Q: Which surface of the target does this nanobody cover? The target is the preprotein translocase subunit SecB from a Prolixibacteraceae bacterium.

Target sequence: MEQVNINFQLKGIELLDINLNSPQIPLNPERIYNFNINIEQRISKEEKLVIVITSIDLVHEPDKQCHATIKTSCIFFVENILDFVSANSQQIDLPEHFIITLNSISLSTTRGIMFSQFKGTFMHHVLLPILDPSTLKLTKLDAE

Starting nanobody: EVQLVESGGGLVQAGGSLRLSCVASGITSRLYFMAWYRQPPGNERDWVATIASNLTLYADSVKGRFTVSRDNAKNTLYLQMNSLEPEDTATYYCWDLFRKIWGQGTLVTVSS

A: It covers a patch of strands and a bit of helix, where SecB's hydrophobic Leu16, Leu49, Ile51, Ile53 and Ile75 lie among its charged Lys11, Glu14, Arg42, Glu46 and Glu47. Numbering runs sequentially along each chain, not by an antibody scheme. All structures and binding outcomes here are computer predictions, not measurements.

Q: Each trial alters the parent, meaning the best nanobody so far. Lys100 in CDR3 rests against the target's Arg42, positive beside positive. What does Lys100Glu do?

A: It gives a predicted loss, with no reliable pose. Pairing opposite charges looks attractive, and the contacts don't explain the result. Perhaps extra negative charge suits this glutamate-bearing surface poorly.

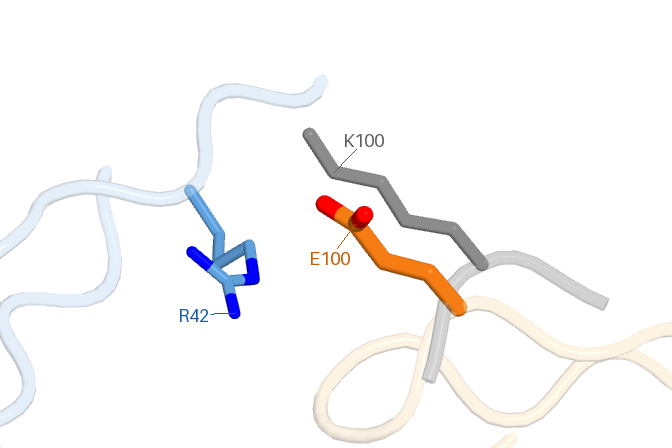
Lys100Glu beside target Arg42, with the old side chain gray, the new one orange and target residues blue. The close-ups each come from a single predicted structure, whose polar contacts are dashed; only those that persist from model to model count as bonds in the text.

Q: Tyr32 in CDR1 lies against the target's Glu14 and Leu16 and hydrogen-bonds to the Leu15 backbone. What about Tyr32Gly?

A: Predicted binding is about unchanged, though the pose becomes uncertain. The ring may be dispensable, but that is weak evidence. The parent stays.

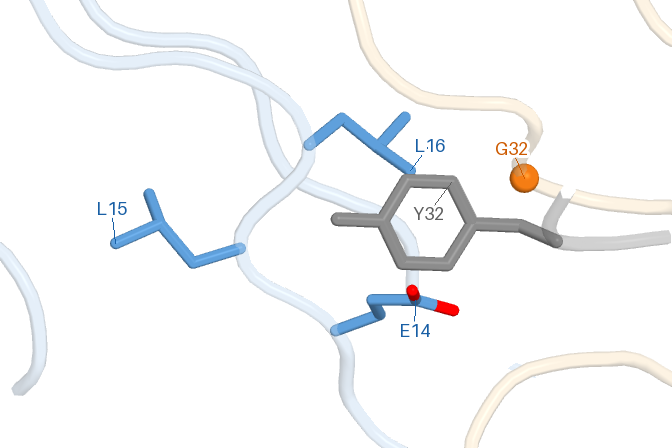
Tyr32Gly near target Glu14, Leu15 and Leu16.

Q: Phe33 in CDR1 contacts the target's Leu16, Ile51, Ser73 and Ile75. In CDR3, Leu97 grazes its Arg42, Ser44 and Ile51, and Lys100 meets its Arg42. What if Phe33Tyr, Leu97Trp and Lys100Asp come together?

A: The combination is computed to be unfavorable and has no dependable pose. The acid at 100 echoes the earlier glutamate, but no single change can be blamed.

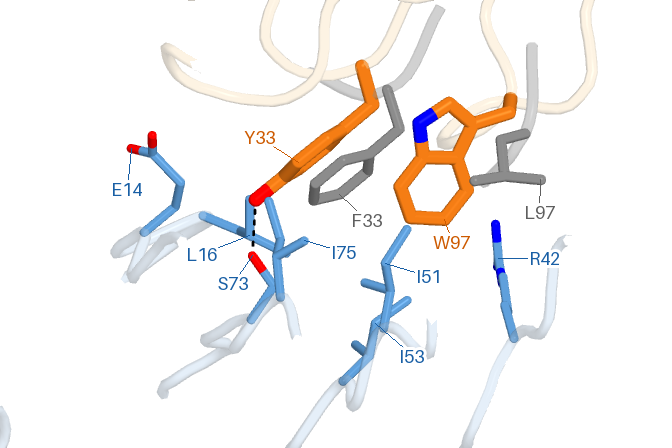
Phe33Tyr and Leu97Trp among target Leu16, Arg42, Ile51 and Ile75.

Q: Ala35, at the end of CDR1, only brushes the target's Glu47. How does Ala35Phe fare?

A: It is predicted to destabilize the complex, leaving the placement unclear. There may be too little room for a ring here.

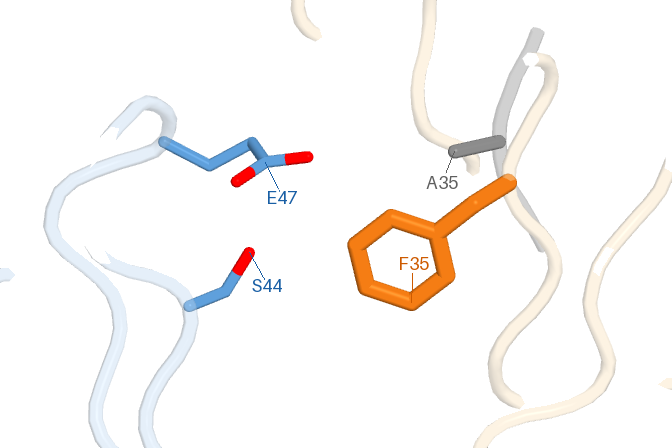
Ala35Phe near target Ser44 and Glu47.

Q: Phe98 in CDR3 leans on the target's Ile53, and its backbone hydrogen-bonds to Arg42. What follows from Phe98Ser?

A: A predicted loss, without a trustworthy pose. Serine has the same backbone groups, so the missing hydrophobic ring is the likelier cause.

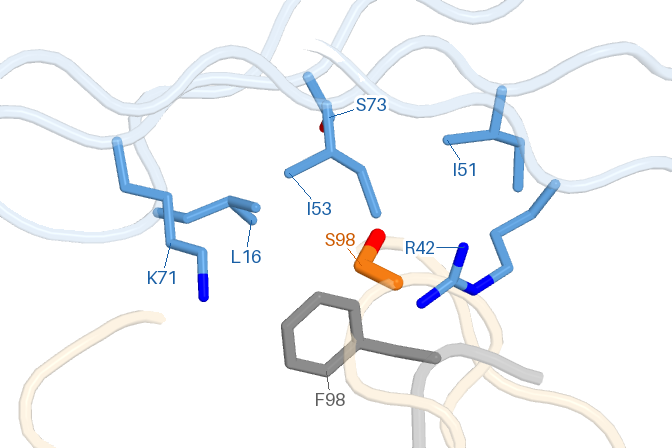
Phe98Ser near target Arg42, Ile51, Ile53 and Ser73.

Q: Leu97 makes only light contact with the target's Arg42, Ser44 and Ile51. What about Leu97Val?

A: This is computed to be unfavorable, and the binding position is unresolved. Valine is shorter and branches close to the backbone, so it may lose reach or alter the loop's shape.

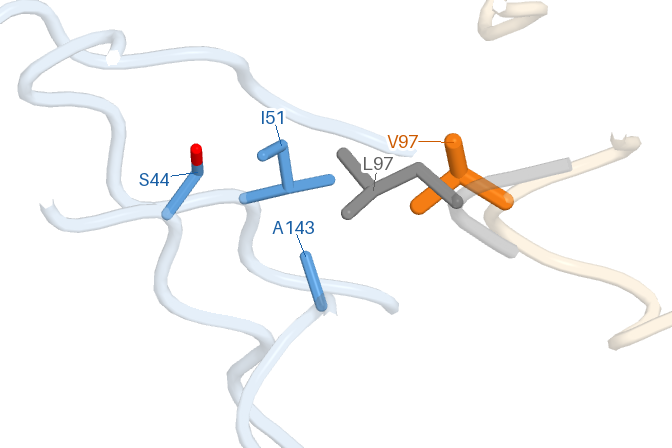
Leu97Val near target Ser44 and Ile51.

Q: What does Phe33Ser do, given that the ring sits against the target's Leu16, Ile51, Ser73 and Ile75?

A: It is predicted to destabilize the complex, and no clear pose emerges. A small polar side chain probably leaves that largely hydrophobic patch uncovered.

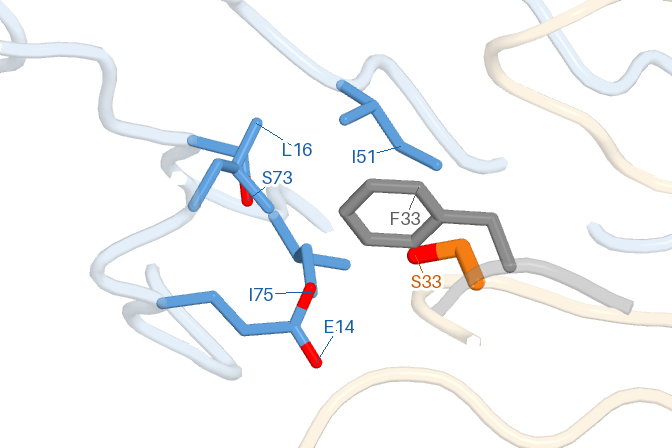
Phe33Ser near target Leu16, Ile51, Ser73 and Ile75.

Q: Leu55 in CDR2 touches only the target's Lys11. What comes of Leu55Phe?

A: A predicted gain, making this the new parent. Phe55 keeps Lys11 and also reaches the target's Leu49 and Ile75, so the broader ring plausibly bridges the lysine and the hydrophobic patch.

Other nanobody residues shift too. Phe33 trades the target's Leu16 for Leu49, Ser53 stops packing against Glu14, and Trp47 gains a backbone hydrogen bond to Glu46. The nanobody's Asp46 also comes near that like-charged glutamate.

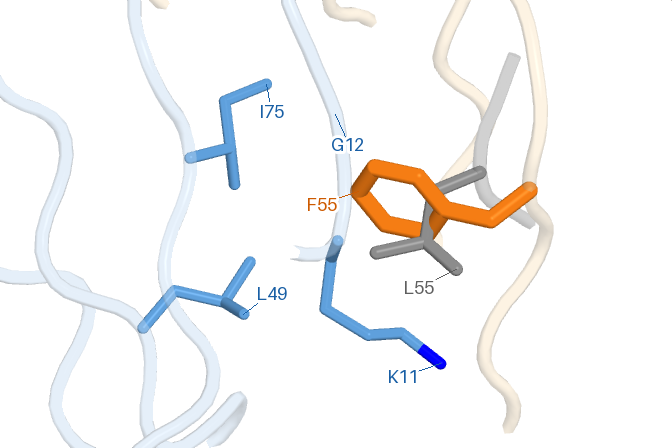
Leu55Phe with target Lys11, Leu49 and Ile75.

Q: In this parent, the backbone of Leu97 hydrogen-bonds to the target's Arg42. What does Leu97Phe do?

A: The prediction is essentially level, so the parent stays. Phe97 retains the bond and adds packing against Arg42 and Ile51 of the target. The contacts don't show why that brings no benefit.

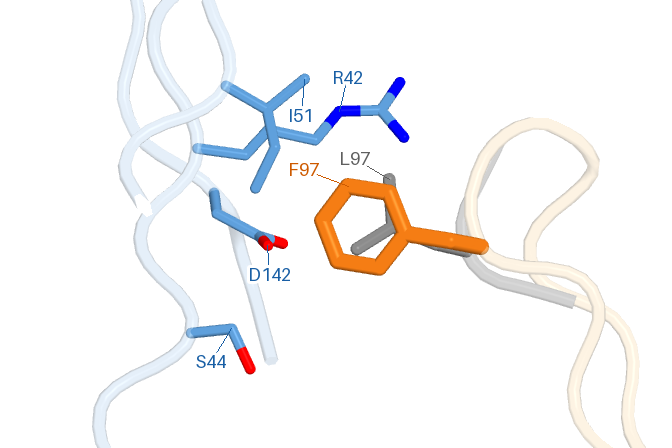
Leu97Phe near target Arg42, Ser44 and Ile51.

Q: Phe98 now nestles among the target's Leu16, Ile51, Ile53 and Ser73, with its backbone still bonded to Arg42. What about Phe98Tyr?

A: It is computed to be favorable and is carried forward. Tyr98 keeps all those contacts and adds a hydrogen bond to the target's Ser73. The likely advantage is that the ring still covers the hydrophobic side chains while its hydroxyl finds a polar partner among them.

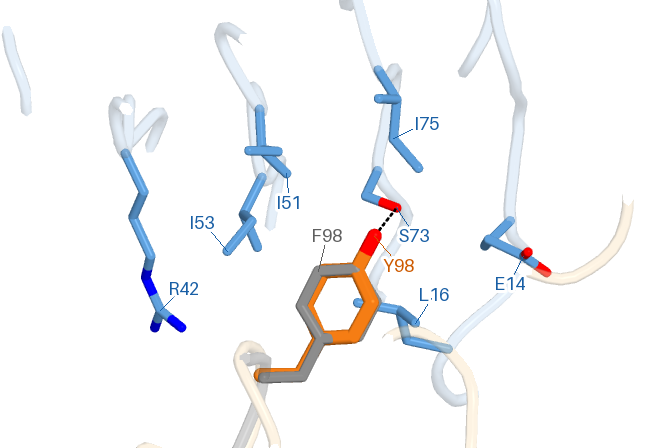
Phe98Tyr with target Leu16, Arg42, Ile51, Ile53 and Ser73.

Q: With Tyr98 in place, Leu97 touches the target's Ile51 as well as bonding to Arg42. How does Leu97Phe fare here?

A: This time it is a predicted loss. Phe97 keeps the backbone bond but lacks the Ile51 contact. The nanobody's Phe33 picks up Ile51, while its Thr50 stops packing against the target's Glu47. How the ring settles at 97 seems to depend on its neighbors.

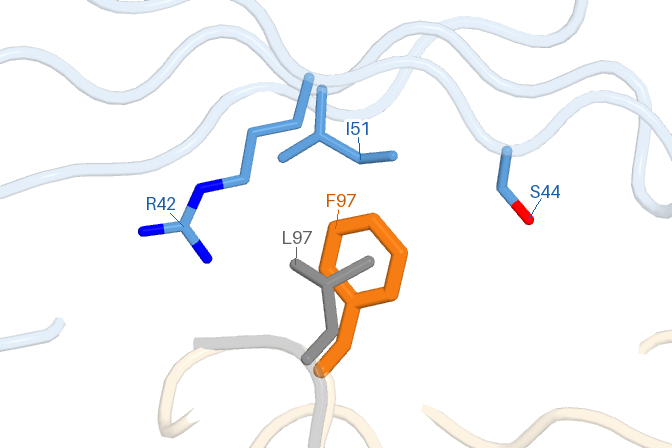
Leu97Phe in the Tyr98 parent, near target Arg42, Ser44 and Ile51.

Q: Tyr98 contacts the target's Leu16, Ile51 and Ile53 and hydrogen-bonds to Ser73 and Arg42. What happens with Tyr98Trp?

A: It is predicted to destabilize the complex greatly, with no credible pose. Tryptophan lacks the hydroxyl, but so did phenylalanine, which suggests that its bulkier double ring doesn't fit.

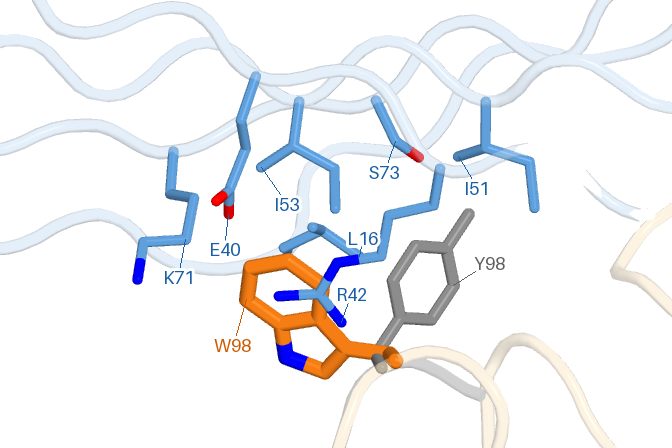
Tyr98Trp near target Leu16, Arg42, Ile51, Ile53 and Ser73.

Q: Tyr32 still lies on the target's Glu14 and Leu16 and bonds to the Leu15 backbone. What about Tyr32His?

A: It is computed to be roughly neutral and isn't kept. His32 holds on to Leu16 and hydrogen-bonds to Glu14 instead of Leu15, while the nanobody's Leu57 gains contact with the target's Glu47. One polar contact may simply replace another, at a position that also tolerated glycine.

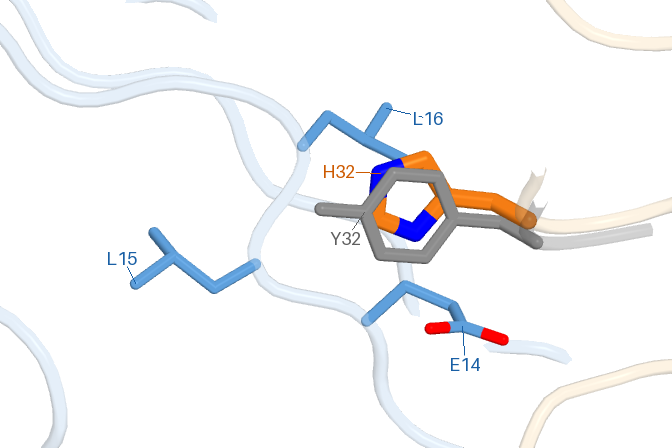
Tyr32His with target Glu14, Leu15 and Leu16.

Q: Phe55 spans the target's Lys11, Leu49 and Ile75. What does Phe55Gly do?

A: It brings a large predicted loss, and the pose can't be pinned down. Glycine removes all the side-chain packing and may loosen CDR2. The order of phenylalanine, then leucine, then glycine suggests that hydrophobic coverage matters here.

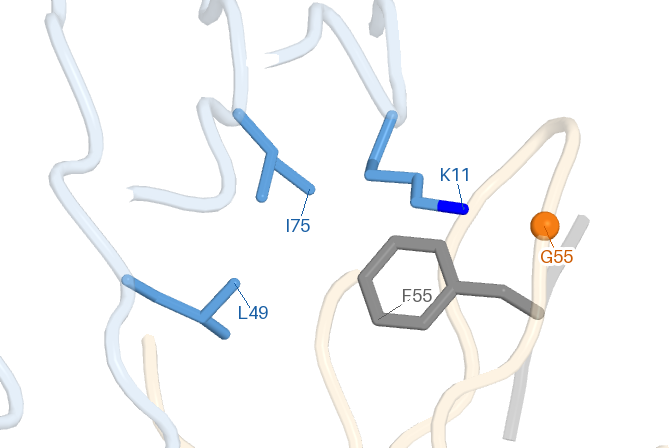
Phe55Gly near target Lys11, Leu49 and Ile75.

Q: Tyr32 meets the target's Glu14, Leu15 and Leu16, Leu57 in CDR2 meets its Leu49, and Tyr98 occupies the patch around its Ile53 and Ser73. What about Tyr32Trp, Leu57His and Tyr98Ser together?

A: The set is computed to be strongly unfavorable and yields no firm pose. Serine at 98 already gave a predicted loss alone, so it is a suspect, but the other changes may contribute.

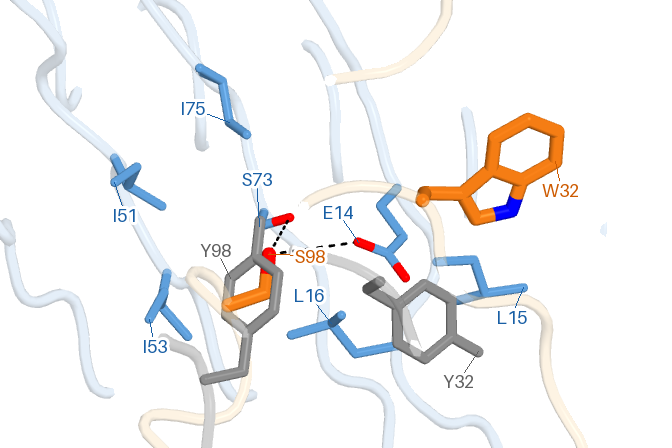
Tyr98Ser and Tyr32Trp near target Glu14, Leu16, Ile53 and Ser73.

Q: Tyr32 has those same contacts. Ser53 in CDR2 hydrogen-bonds to the target's Glu14 through both side chain and backbone, and Leu97 contacts its Arg42 and Ile51. What about Tyr32His, Ser53Ala and Leu97Phe together?

A: They are predicted to stabilize the complex, and all three enter the parent. His32 hydrogen-bonds to the target's Glu14 and rests on Glu14 and Leu16. Ala53 keeps the backbone bond and packs against Glu14, while Phe97 keeps its bond and lies against Arg42 and Ile51.

Elsewhere, the nanobody's Phe33 gains the target's Ile51 and its Leu57 gains Glu47. Its Asp46 leaves the like-charged Glu46, and its Asn54 loses a bond to the Lys11 backbone.

Histidine may take over serine's role at Glu14. Yet on the same parent, Tyr32His alone was neutral and Leu97Phe alone a predicted loss, and Ser53Ala has no trial of its own, so the credit belongs to the combination.

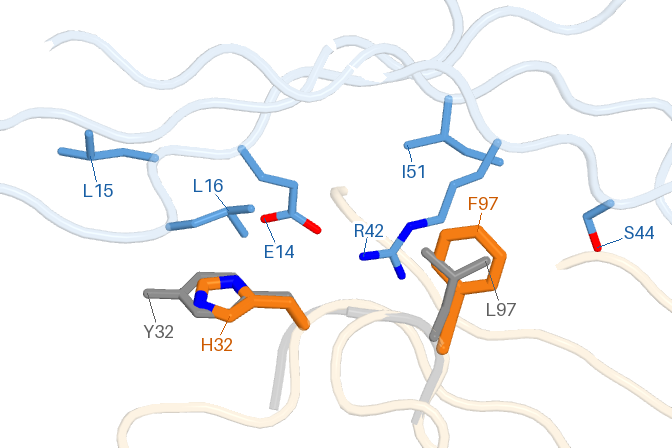
Tyr32His and Leu97Phe with target Glu14, Leu16, Arg42 and Ile51.

Q: Ala35 now has no consistent contact with the target. What does Ala35Pro do?

A: The result is a predicted loss. Pro35 just skims the target's Glu47, which explains little. Proline restricts the backbone and removes an amide hydrogen, so it may disturb the nanobody's own strand.

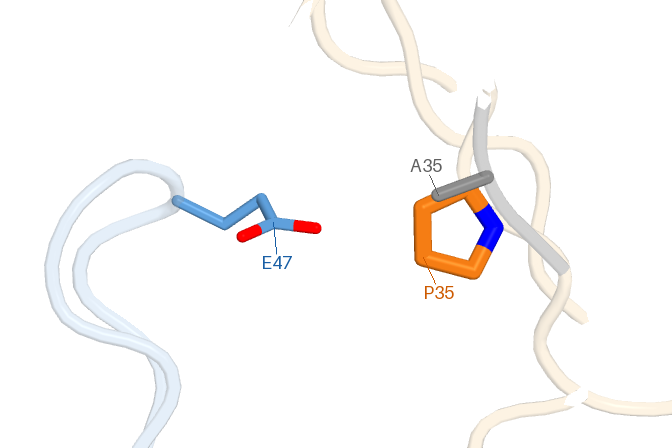
Ala35Pro near target Glu47.

Q: Phe33 now lies against the target's Leu49, Ile51 and Ile75. What about Phe33Tyr by itself?

A: It is computed to be favorable and is kept. Tyr33 gives up Ile75, retains Leu49 and Ile51, and hydrogen-bonds to the target's Ser44 and Glu47. As at 98, a hydroxyl probably helps by finding polar partners while the ring stays on hydrophobic ground. The earlier predicted loss involving this change came with other changes and a different parent.

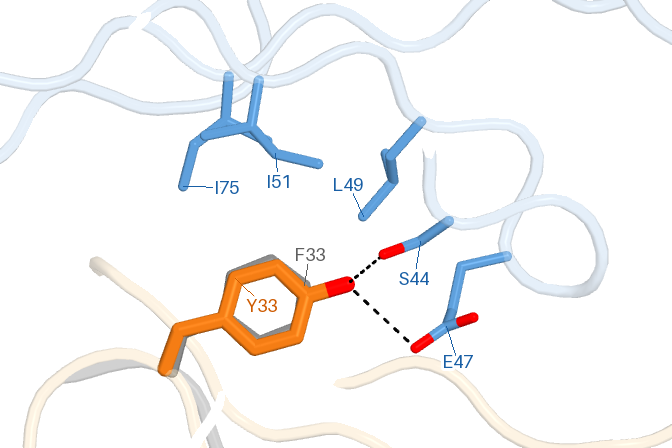
Phe33Tyr with target Ser44, Glu47, Leu49, Ile51 and Ile75.

Q: Which design comes out best overall?

A: That last one, carrying Tyr32His, Phe33Tyr, Ser53Ala, Leu55Phe, Leu97Phe and Phe98Tyr. It shows a large predicted gain over the start, with a confidently modelled interface.

Final nanobody: EVQLVESGGGLVQAGGSLRLSCVASGITSRLHYMAWYRQPPGNERDWVATIAANFTLYADSVKGRFTVSRDNAKNTLYLQMNSLEPEDTATYYCWDFYRKIWGQGTLVTVSS

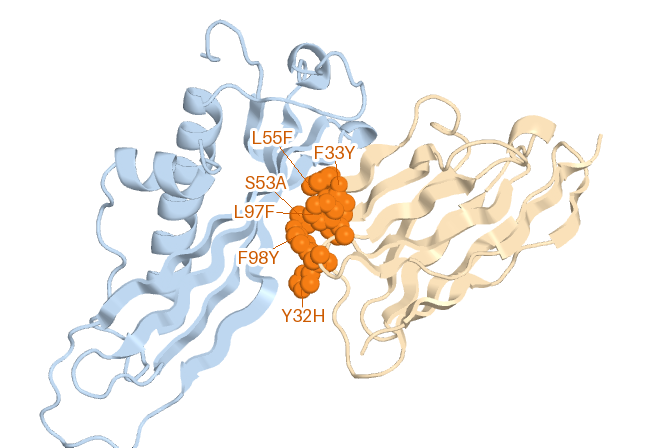
The final complex, with the target pale blue, the nanobody pale orange and side chains that differ from the start as orange spheres.

Q: What does this target want from a binder?

A: The predictions favor single aromatic rings at nanobody positions 33, 55 and 98. Tyr33 covers the target's Leu49 and Ile51 while bonding to Ser44 and Glu47. Phe55 spans its Lys11, Leu49 and Ile75. Tyr98 covers its Leu16, Ile51 and Ile53 and, in the final model, bonds to Ser73 and Glu14.

Around these, the nanobody's Trp47 and Thr50 hydrogen-bond to the target's Glu47, though neither was varied, and the backbone at 97 bonds to its Arg42. Position 32 appears tolerant, and His32, Ala53 and Phe97 are favored only as a set.

The predictions argue against serine at 33 or 98, glycine at 55, tryptophan at 98, valine at 97, and phenylalanine or proline in place of Ala35. They also favor lysine over glutamate at 100, despite the target's nearby Arg42. Above all, they favor rings sized to the hydrophobic patch, with hydroxyls where a polar partner is within reach.